# Design review: a minibinder for bacterial thioredoxin

Target, bacterial thioredoxin: MGRQEPEESESKSAGREGAAPIHVTDDEFEEKVLRSPVPVIVDFWAPWCMPCRMIAPALEQLAAEYAGRMIVAKVNTDENPRWAIQFGVQGIPTLLFVKDGQVVDRIVGAVPIGHIRQRLEAMLN

Starting binder: QYDYLTEEEIEKLAEKAPELFKKYDIKYIIVEKEENGYFLAPYFNGNISFLEAGRRTKELYEEIKR

Predicted structure:
């Protein structure tokens, strides 16, 4: 009875690039975020951060919903603090909206998915 | 990925709580029982940065698991 939970990524759209958030290190950030060919939502988070856990499902949903049109990039600040410092992040979670290598919006704190979607739609237009 | 504590580790935290709270200047800890074990969300006194909170939280986990 005590077998581990089945893998959660039984995605029906497995052939669609960017269907799940990607995890980005300090060394990968420039290439995967700043030079991304599509817009990026960057999630600065940490494992101990309860509000960060609260928005994670929304980010999973948006990554799947908008696959191919944008990427969700998660940056664990406990292990990768460089860009959080560079962009002046003072609280987590912080979402940066990056388009063509430029931060075009940010949200500080946990907010409902509708709020995130609204800002994402603005970035994509 | 999140780190979890076992019931034995929560008991160890409870036994050492006065020392750990003083050592790390902890205000309170939220503990949630989940399927994979116990999740801790410590909150610290003062207006410390989230980077310092992360460092203390990692050290707290390591100390409990020793």
């Amino acid at each position: 009875m005590g077998r581990q939970e089945p893998e959660e990524s039984e995605s029906k759209s497995a052939g669609r690039e960017g269907a799940a958030p990607i995890h980005v290190t300090d060394d990968e950030f420039e290439e995967k975020v700043l030079r991304s060919p599509v817009p990026v939502i960057v999630d600065f988070w940490a494992p101990w951060c309860m509000p960060c856990r609260m928005i994670a499902p929304a980010l999973e949903q948006l990554a799947a919903e908008y696959a191919g049109r944008m990427i969700v990039a998660k940056v664990n600040t406990d292990e990768n603090p460089r860009w959080a410092i560079q962009f002046g992040v003072q609280g987590i979670p912080t979402l940066l909206f990056v388009k063509d290598g430029q931060v075009v919006d940010r949200i500080v704190g946990a907010v409902p998915i509708g709020h995130i979607r609204q800002r994402l739609e603005a970035m994509l237009n | 990925q999140y780190d979890y504590l076992t019931e034995e580790e929560i008991e160890k935290l409870a036994e050492k709580a006065p020392e750990l709270f003083k050592k790390y200047d902890i205000k309170y800890i939220i503990v949630e029982k989940e399927e994979n074990g116990y999740f801790l969300a410590p909150y610290f006194n003062g207006n410390i940065s989230f980077l310092e909170a992360g460092r203390r939280t990692k050290e707290l986990y390591e100390e409990i698991k020793r």

All structures and outcomes described here are computed predictions, and none has been checked by experiment.

## The loops, strands and second helix

Round 1 makes Tyr4→Gln + Glu34→Asp in the starting binder, and predicted binding is weaker. Beforehand, Tyr4 only grazes target Arg53, while Glu34 forms a salt bridge with it. Aspartate keeps the charge but may lack the reach. The variant cannot be placed reliably on the target, so its contacts are unknown.

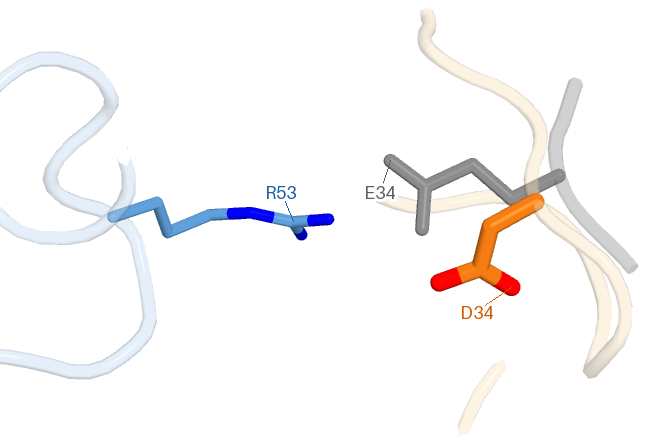
Glu34→Asp overlaid on the earlier pose, with the old side chain in gray, the new one in orange and target Arg53 in blue. Dashes in these pictures mark polar contacts in a single prediction; the description keeps to bonds found in a majority of the models.

Phe50→Gln, in round 2, makes predicted binding much weaker. From the binder's second helix, Phe50 nestles against target Trp48, Thr77 and the stretch from Val89 to Ile92. A flexible, polar amide probably cannot replace a broad nonpolar ring on this patch.

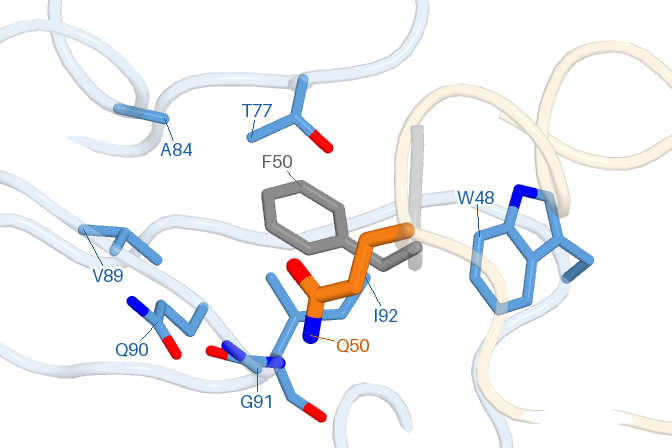
Phe50→Gln on the earlier pose, among target residues including Trp48, Thr77, Val89 and Ile92.

With Glu34→Gln + Thr57→Ile in round 3, modelled binding is much weaker. Glutamine removes the charge that pairs with target Arg53, and isoleucine enlarges a helix residue resting on target Trp48. Lost attraction or crowding could each contribute.

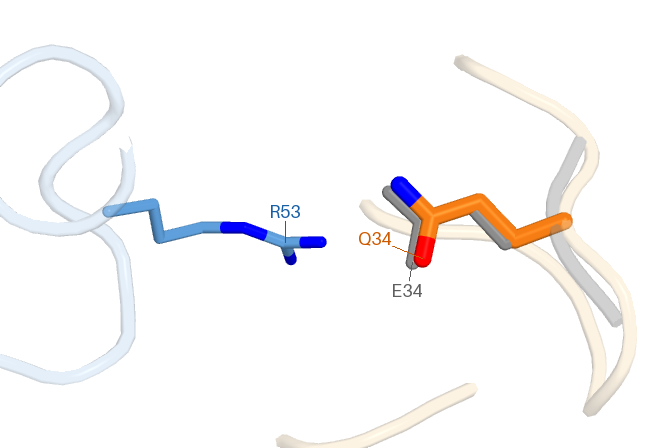
Glu34→Gln on the earlier pose, beside target Arg53.

Round 4 brings Glu32→Ile + Ala41→Arg and gives weaker predicted binding. Glu32, on the first strand, lies against target Met50, and Ala41, on the second, brushes target Trp48 and Met50. A long, charged arginine may fit poorly there, though its effect cannot be separated from the loss of the glutamate.

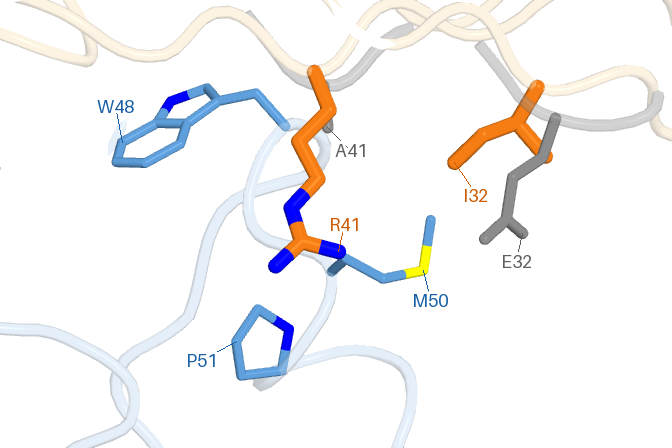
Glu32→Ile + Ala41→Arg with target Trp48, Met50 and Pro51.

Gly54→Ala follows in round 5, and computed binding is much weaker. This second-helix glycine makes only glancing contact with target Trp48 and Asp78. Such light contact hardly explains the loss, unless the helix sits too close to admit even a methyl group.

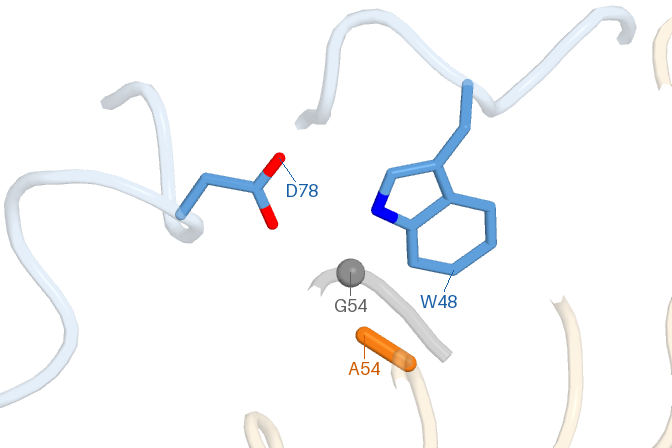
Gly54→Ala near target Trp48 and Asp78.

In round 6, Tyr2→Phe + Phe39→Asp leaves predicted binding much weaker. The binder's loop residue Tyr2 touches target Trp45, Pro47 and Arg53, and Phe39, on the second strand, covers target Pro47, Trp48, Met50 and Arg53. Position 2 loses just a hydroxyl, so the likelier cost is a carboxylate on a largely nonpolar surface.

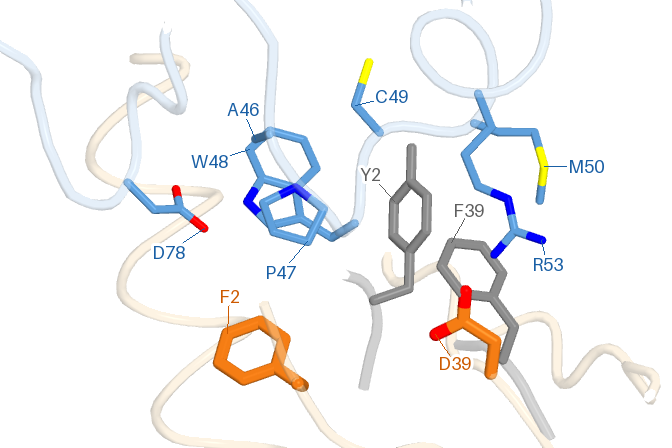
Tyr2→Phe + Phe39→Asp on the earlier pose, with target residues including Pro47, Trp48, Met50 and Arg53.

Round 7 pairs Ala17→Met + Phe39→Ile, and the model predicts much weaker binding. Isoleucine keeps position 39 nonpolar, but its branch close to the backbone may not suit the space the ring fills beside target Trp48. Ala17, in the first helix, has no lasting target contact, so any harm from enlarging it would probably come through the binder's fold.

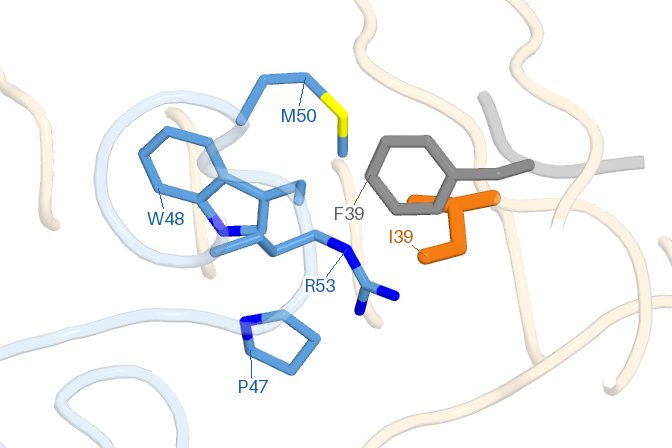
Phe39→Ile with target Pro47, Trp48, Met50 and Arg53.

For Tyr2→Asp + Ala41→Met in round 8, expected binding is much weaker. The binder gives up the ring that meets target Trp45 and Pro47, and adds bulk beside target Trp48 and Met50. No dependable complex emerges to show which matters more.

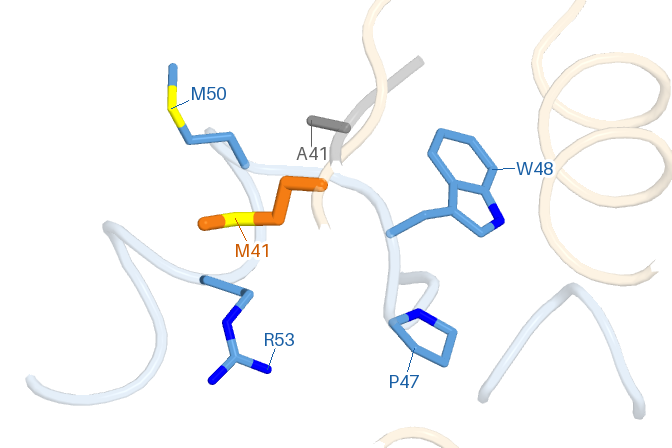
Ala41→Met with target Pro47, Trp48, Met50 and Arg53.

Tyr2→Glu + Leu51→Met, in round 9, yields weaker predicted binding. Glutamate could in principle pair with target Arg53, but it lacks tyrosine's flat surface. Methionine may also fit less snugly than leucine against target Ile85.

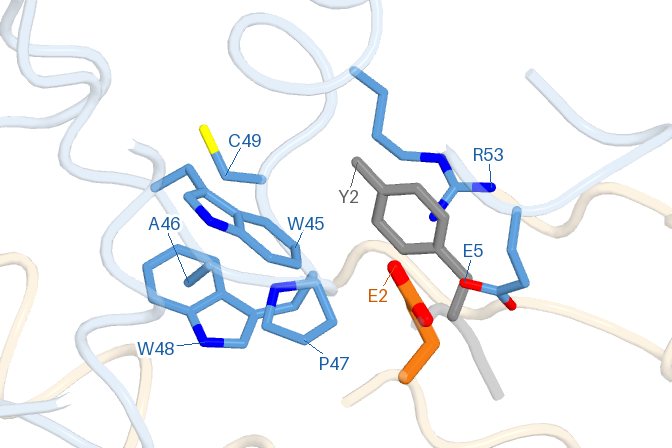
Tyr2→Glu with target residues including Trp45, Pro47 and Arg53.

Round 10 combines Tyr2→Gln + Phe39→Asp + Ala53→Val, and modelled binding is much weaker. Both rings that meet target Pro47 and Arg53 give way to polar side chains, while the helix alanine against target Trp48 grows. Lost nonpolar contact is a plausible cause, as is crowding.

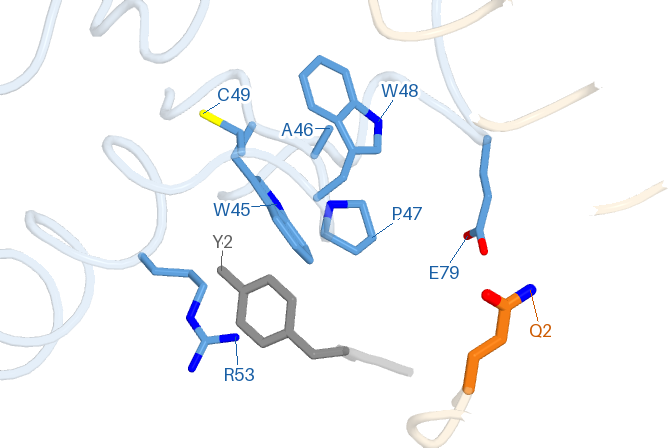
Tyr2→Gln on the earlier pose, near target residues including Trp45, Pro47 and Arg53.

Glu34→Asp alone, in round 11, makes predicted binding weaker. This substitution is therefore enough to cause a loss like that of round 1. Since the charge is unchanged, the salt bridge to target Arg53 seems to depend on glutamate's extra length.

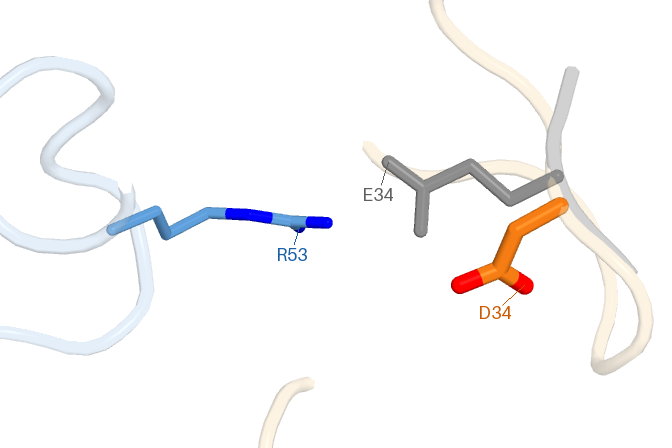
Glu34→Asp on the earlier pose, next to target Arg53.

After Leu40→Lys in round 12, computed binding is much weaker. Leu40 only skims target Trp48, so its contacts offer little explanation. The leucine may instead hold the second strand against the binder's core, where a charge would be costly. The starting binder remains the best design so far.

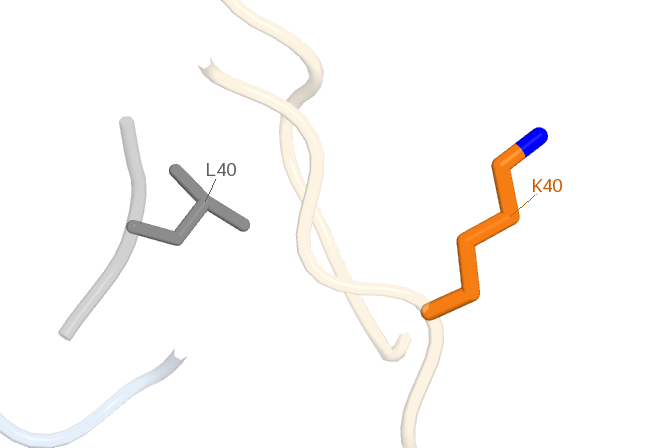
Leu40→Lys on the earlier pose, with no target residue close enough to be drawn.

## The face toward target Trp48 and Met50

Round 13 makes Phe39→Leu + Thr57→Val, and predicted binding is stronger. Leu39 keeps only the contact with target Arg53, and Val57 still rests on target Trp48, with a methyl replacing threonine's hydroxyl. Elsewhere, binder Ile30 reaches target Met50 and binder Glu32 gains a salt bridge to target Arg53, while binder Tyr2 leaves target Trp45. Valine may suit the tryptophan ring better, and leucine may let the strands resettle, but neither is tested alone. Both are carried forward.

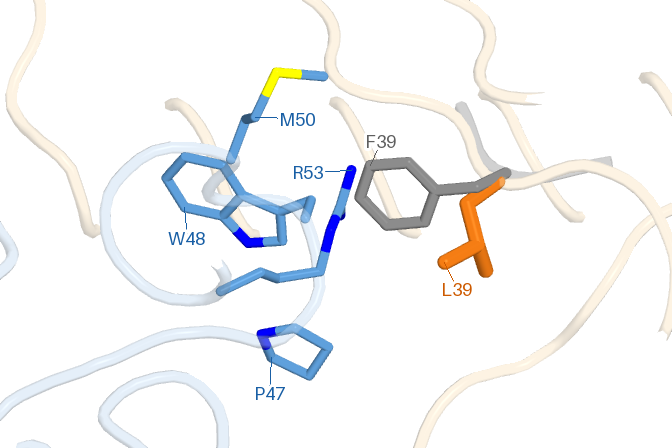
Phe39→Leu with target Pro47, Trp48, Met50 and Arg53.

Adding Ala17→Leu + Pro42→Ile in round 14 gives much weaker predicted binding than the best design so far. Pro42, on the second strand, only grazes target Trp48, and Ala17 has no persistent partner on the target, so the contacts do not explain the result. As in round 7, a larger residue 17 may disturb the fold.

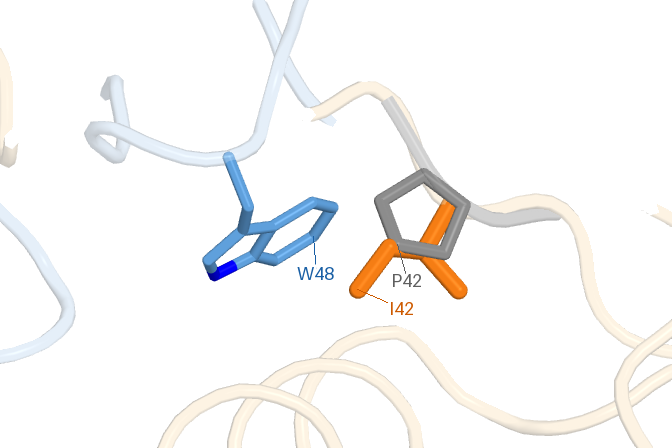
Pro42→Ile beside target Trp48.

In round 15, Ile30→Val + Ala41→Gly + Glu62→Lys makes modelled binding much weaker. Ile30 and Ala41 both touch target Met50 at this stage, and trimming them together may leave it poorly covered. The charge reversal at binder position 62, which has no regular target contact, could also act indirectly.

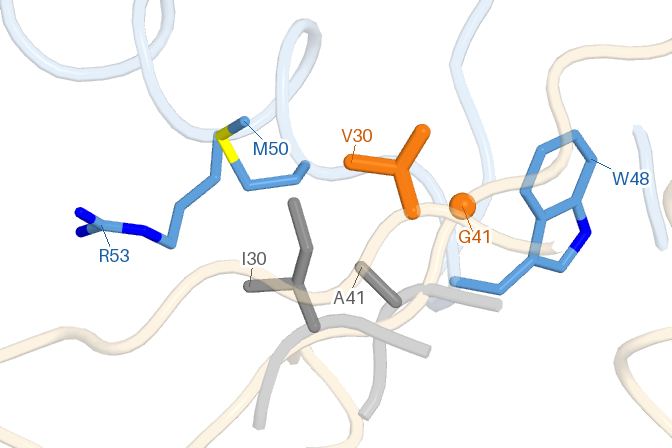
Ile30→Val + Ala41→Gly with target Trp48, Met50 and Arg53.

Round 16 applies Ala41→Gly + Pro42→Ile + Lys65→Arg, and predicted binding is stronger. Gly41 retains only light contact with target Met50, but Ile42 forms a backbone-to-backbone hydrogen bond with target Trp48. Binder Leu40 gains a backbone hydrogen bond to target Arg53, binder Tyr43 meets target Met50, and binder Tyr2 returns to target Trp45. Position 65 still has no stable contact.

Unlike proline, isoleucine has a backbone NH to donate, and the neighbouring glycine may let the strand approach more closely. Rounds 14 and 15 each contain one of these substitutions, so either they need each other or their earlier companions do the damage. All three are carried forward.

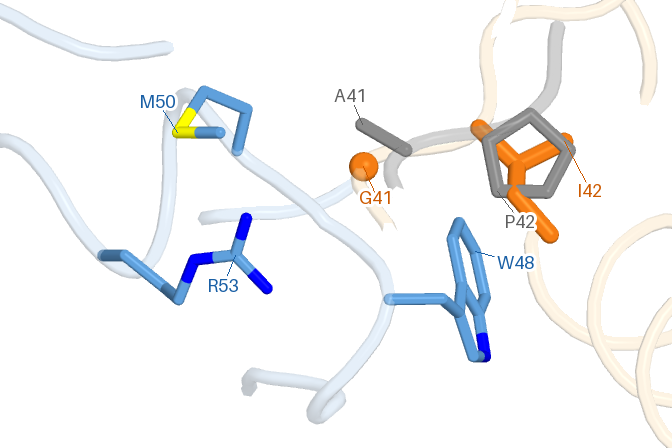
Ala41→Gly + Pro42→Ile with target Trp48, Met50 and Arg53.

## The N-terminal loop, first strand and helix contacts

Asp3→Pro, in round 17, gives stronger computed binding and is kept. The aspartate has no consistent target contact, whereas proline sits against target Pro47. Binder Tyr2 trades its contacts with target Trp45 and Arg53 for a hydrogen bond to target Asp78. Proline probably adds nonpolar surface while stiffening the loop.

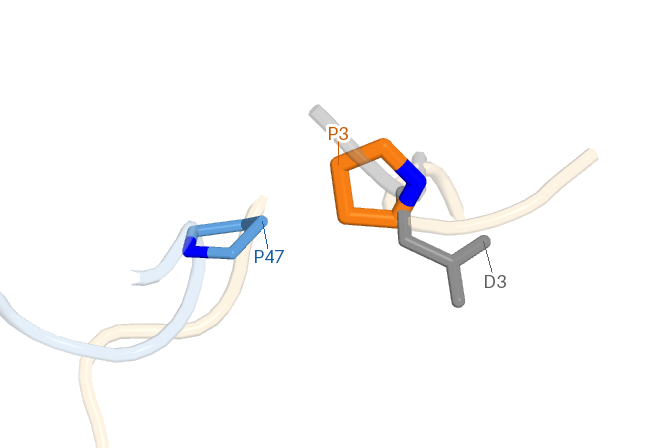
Asp3→Pro beside target Pro47.

With Lys16→Arg + Ile30→Val in round 18, predicted binding is stronger, and both are retained. Val30 touches target Met50 as isoleucine does, and neither side chain at position 16 holds a target contact, so the contacts leave the gain unexplained. Valine at position 30, also present in round 15, is at least tolerated in this setting.

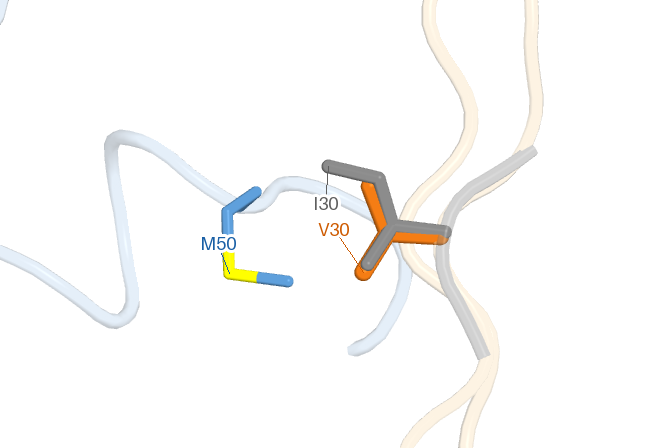
Ile30→Val beside target Met50.

Round 19 makes Phe50→Tyr + Ala53→Phe, and expected binding is much weaker. In the best design so far, Phe50 lies among target Thr77, Pro81, Ala84, Val89, Gln90 and Ile92, with a hydrogen bond between its backbone and that of Gln90. Tyrosine may bury an unpaired hydroxyl there, and a ring in place of Ala53 may collide with target Trp48. Neither is kept.

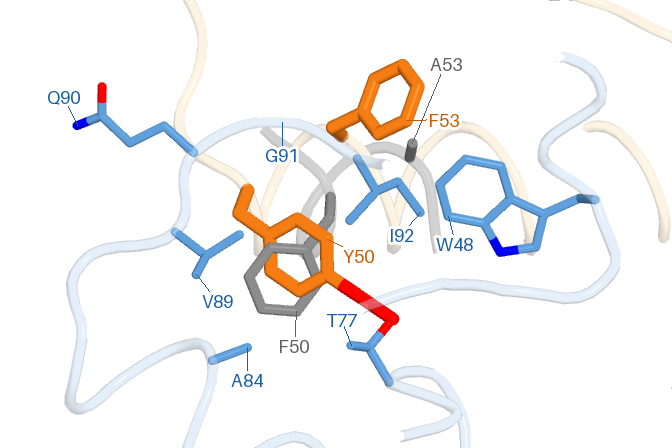
Phe50→Tyr + Ala53→Phe with target residues including Trp48, Thr77, Val89 and Ile92.

## The whole interface

The best design overall comes from round 18, with a confidently modelled interface and much stronger predicted binding than the starting binder. It carries Asp3→Pro + Lys16→Arg + Ile30→Val + Phe39→Leu + Ala41→Gly + Pro42→Ile + Thr57→Val + Lys65→Arg.

Final binder: QYPYLTEEEIEKLAERAPELFKKYDIKYIVVEKEENGYLLGIYFNGNISFLEAGRRVKELYEEIRR

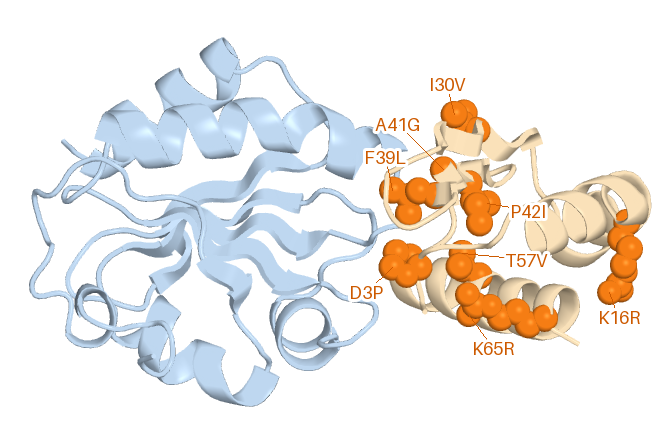
The final complex, with the target in pale blue, the binder in pale orange and the side chains that differ from the start as orange spheres.

On the binder's second helix, the predictions favor phenylalanine at position 50, set into the patch around target Val89 and Ile92, with Leu51 against target Ile85. Near target Trp48 they favor compact binder residues: Ala53, Gly54 and Val57.

On the strands, they favor Gly41 together with Ile42, whose backbone pairs with that of target Trp48. Binder Val30, Glu32 and Tyr43 cover target Met50. Target Arg53 takes a salt bridge from Glu32, nonpolar contact from Leu39 and a hydrogen bond from the Leu40 backbone. In the binder's loops, Tyr2 and Pro3 meet target Asp78 and Pro47. Glutamate is preferred to aspartate at position 34 in the starting binder, although its salt bridge is not among the final contacts.

The clearest things to avoid, each predicted to weaken binding on its own, are glutamine at binder position 50, alanine at 54 and lysine at 40. With less certainty, because they come only in combinations, the predictions also disfavor bulky residues at 17, 41 and 53, aspartate or isoleucine at 39, and replacing the tyrosine at 2.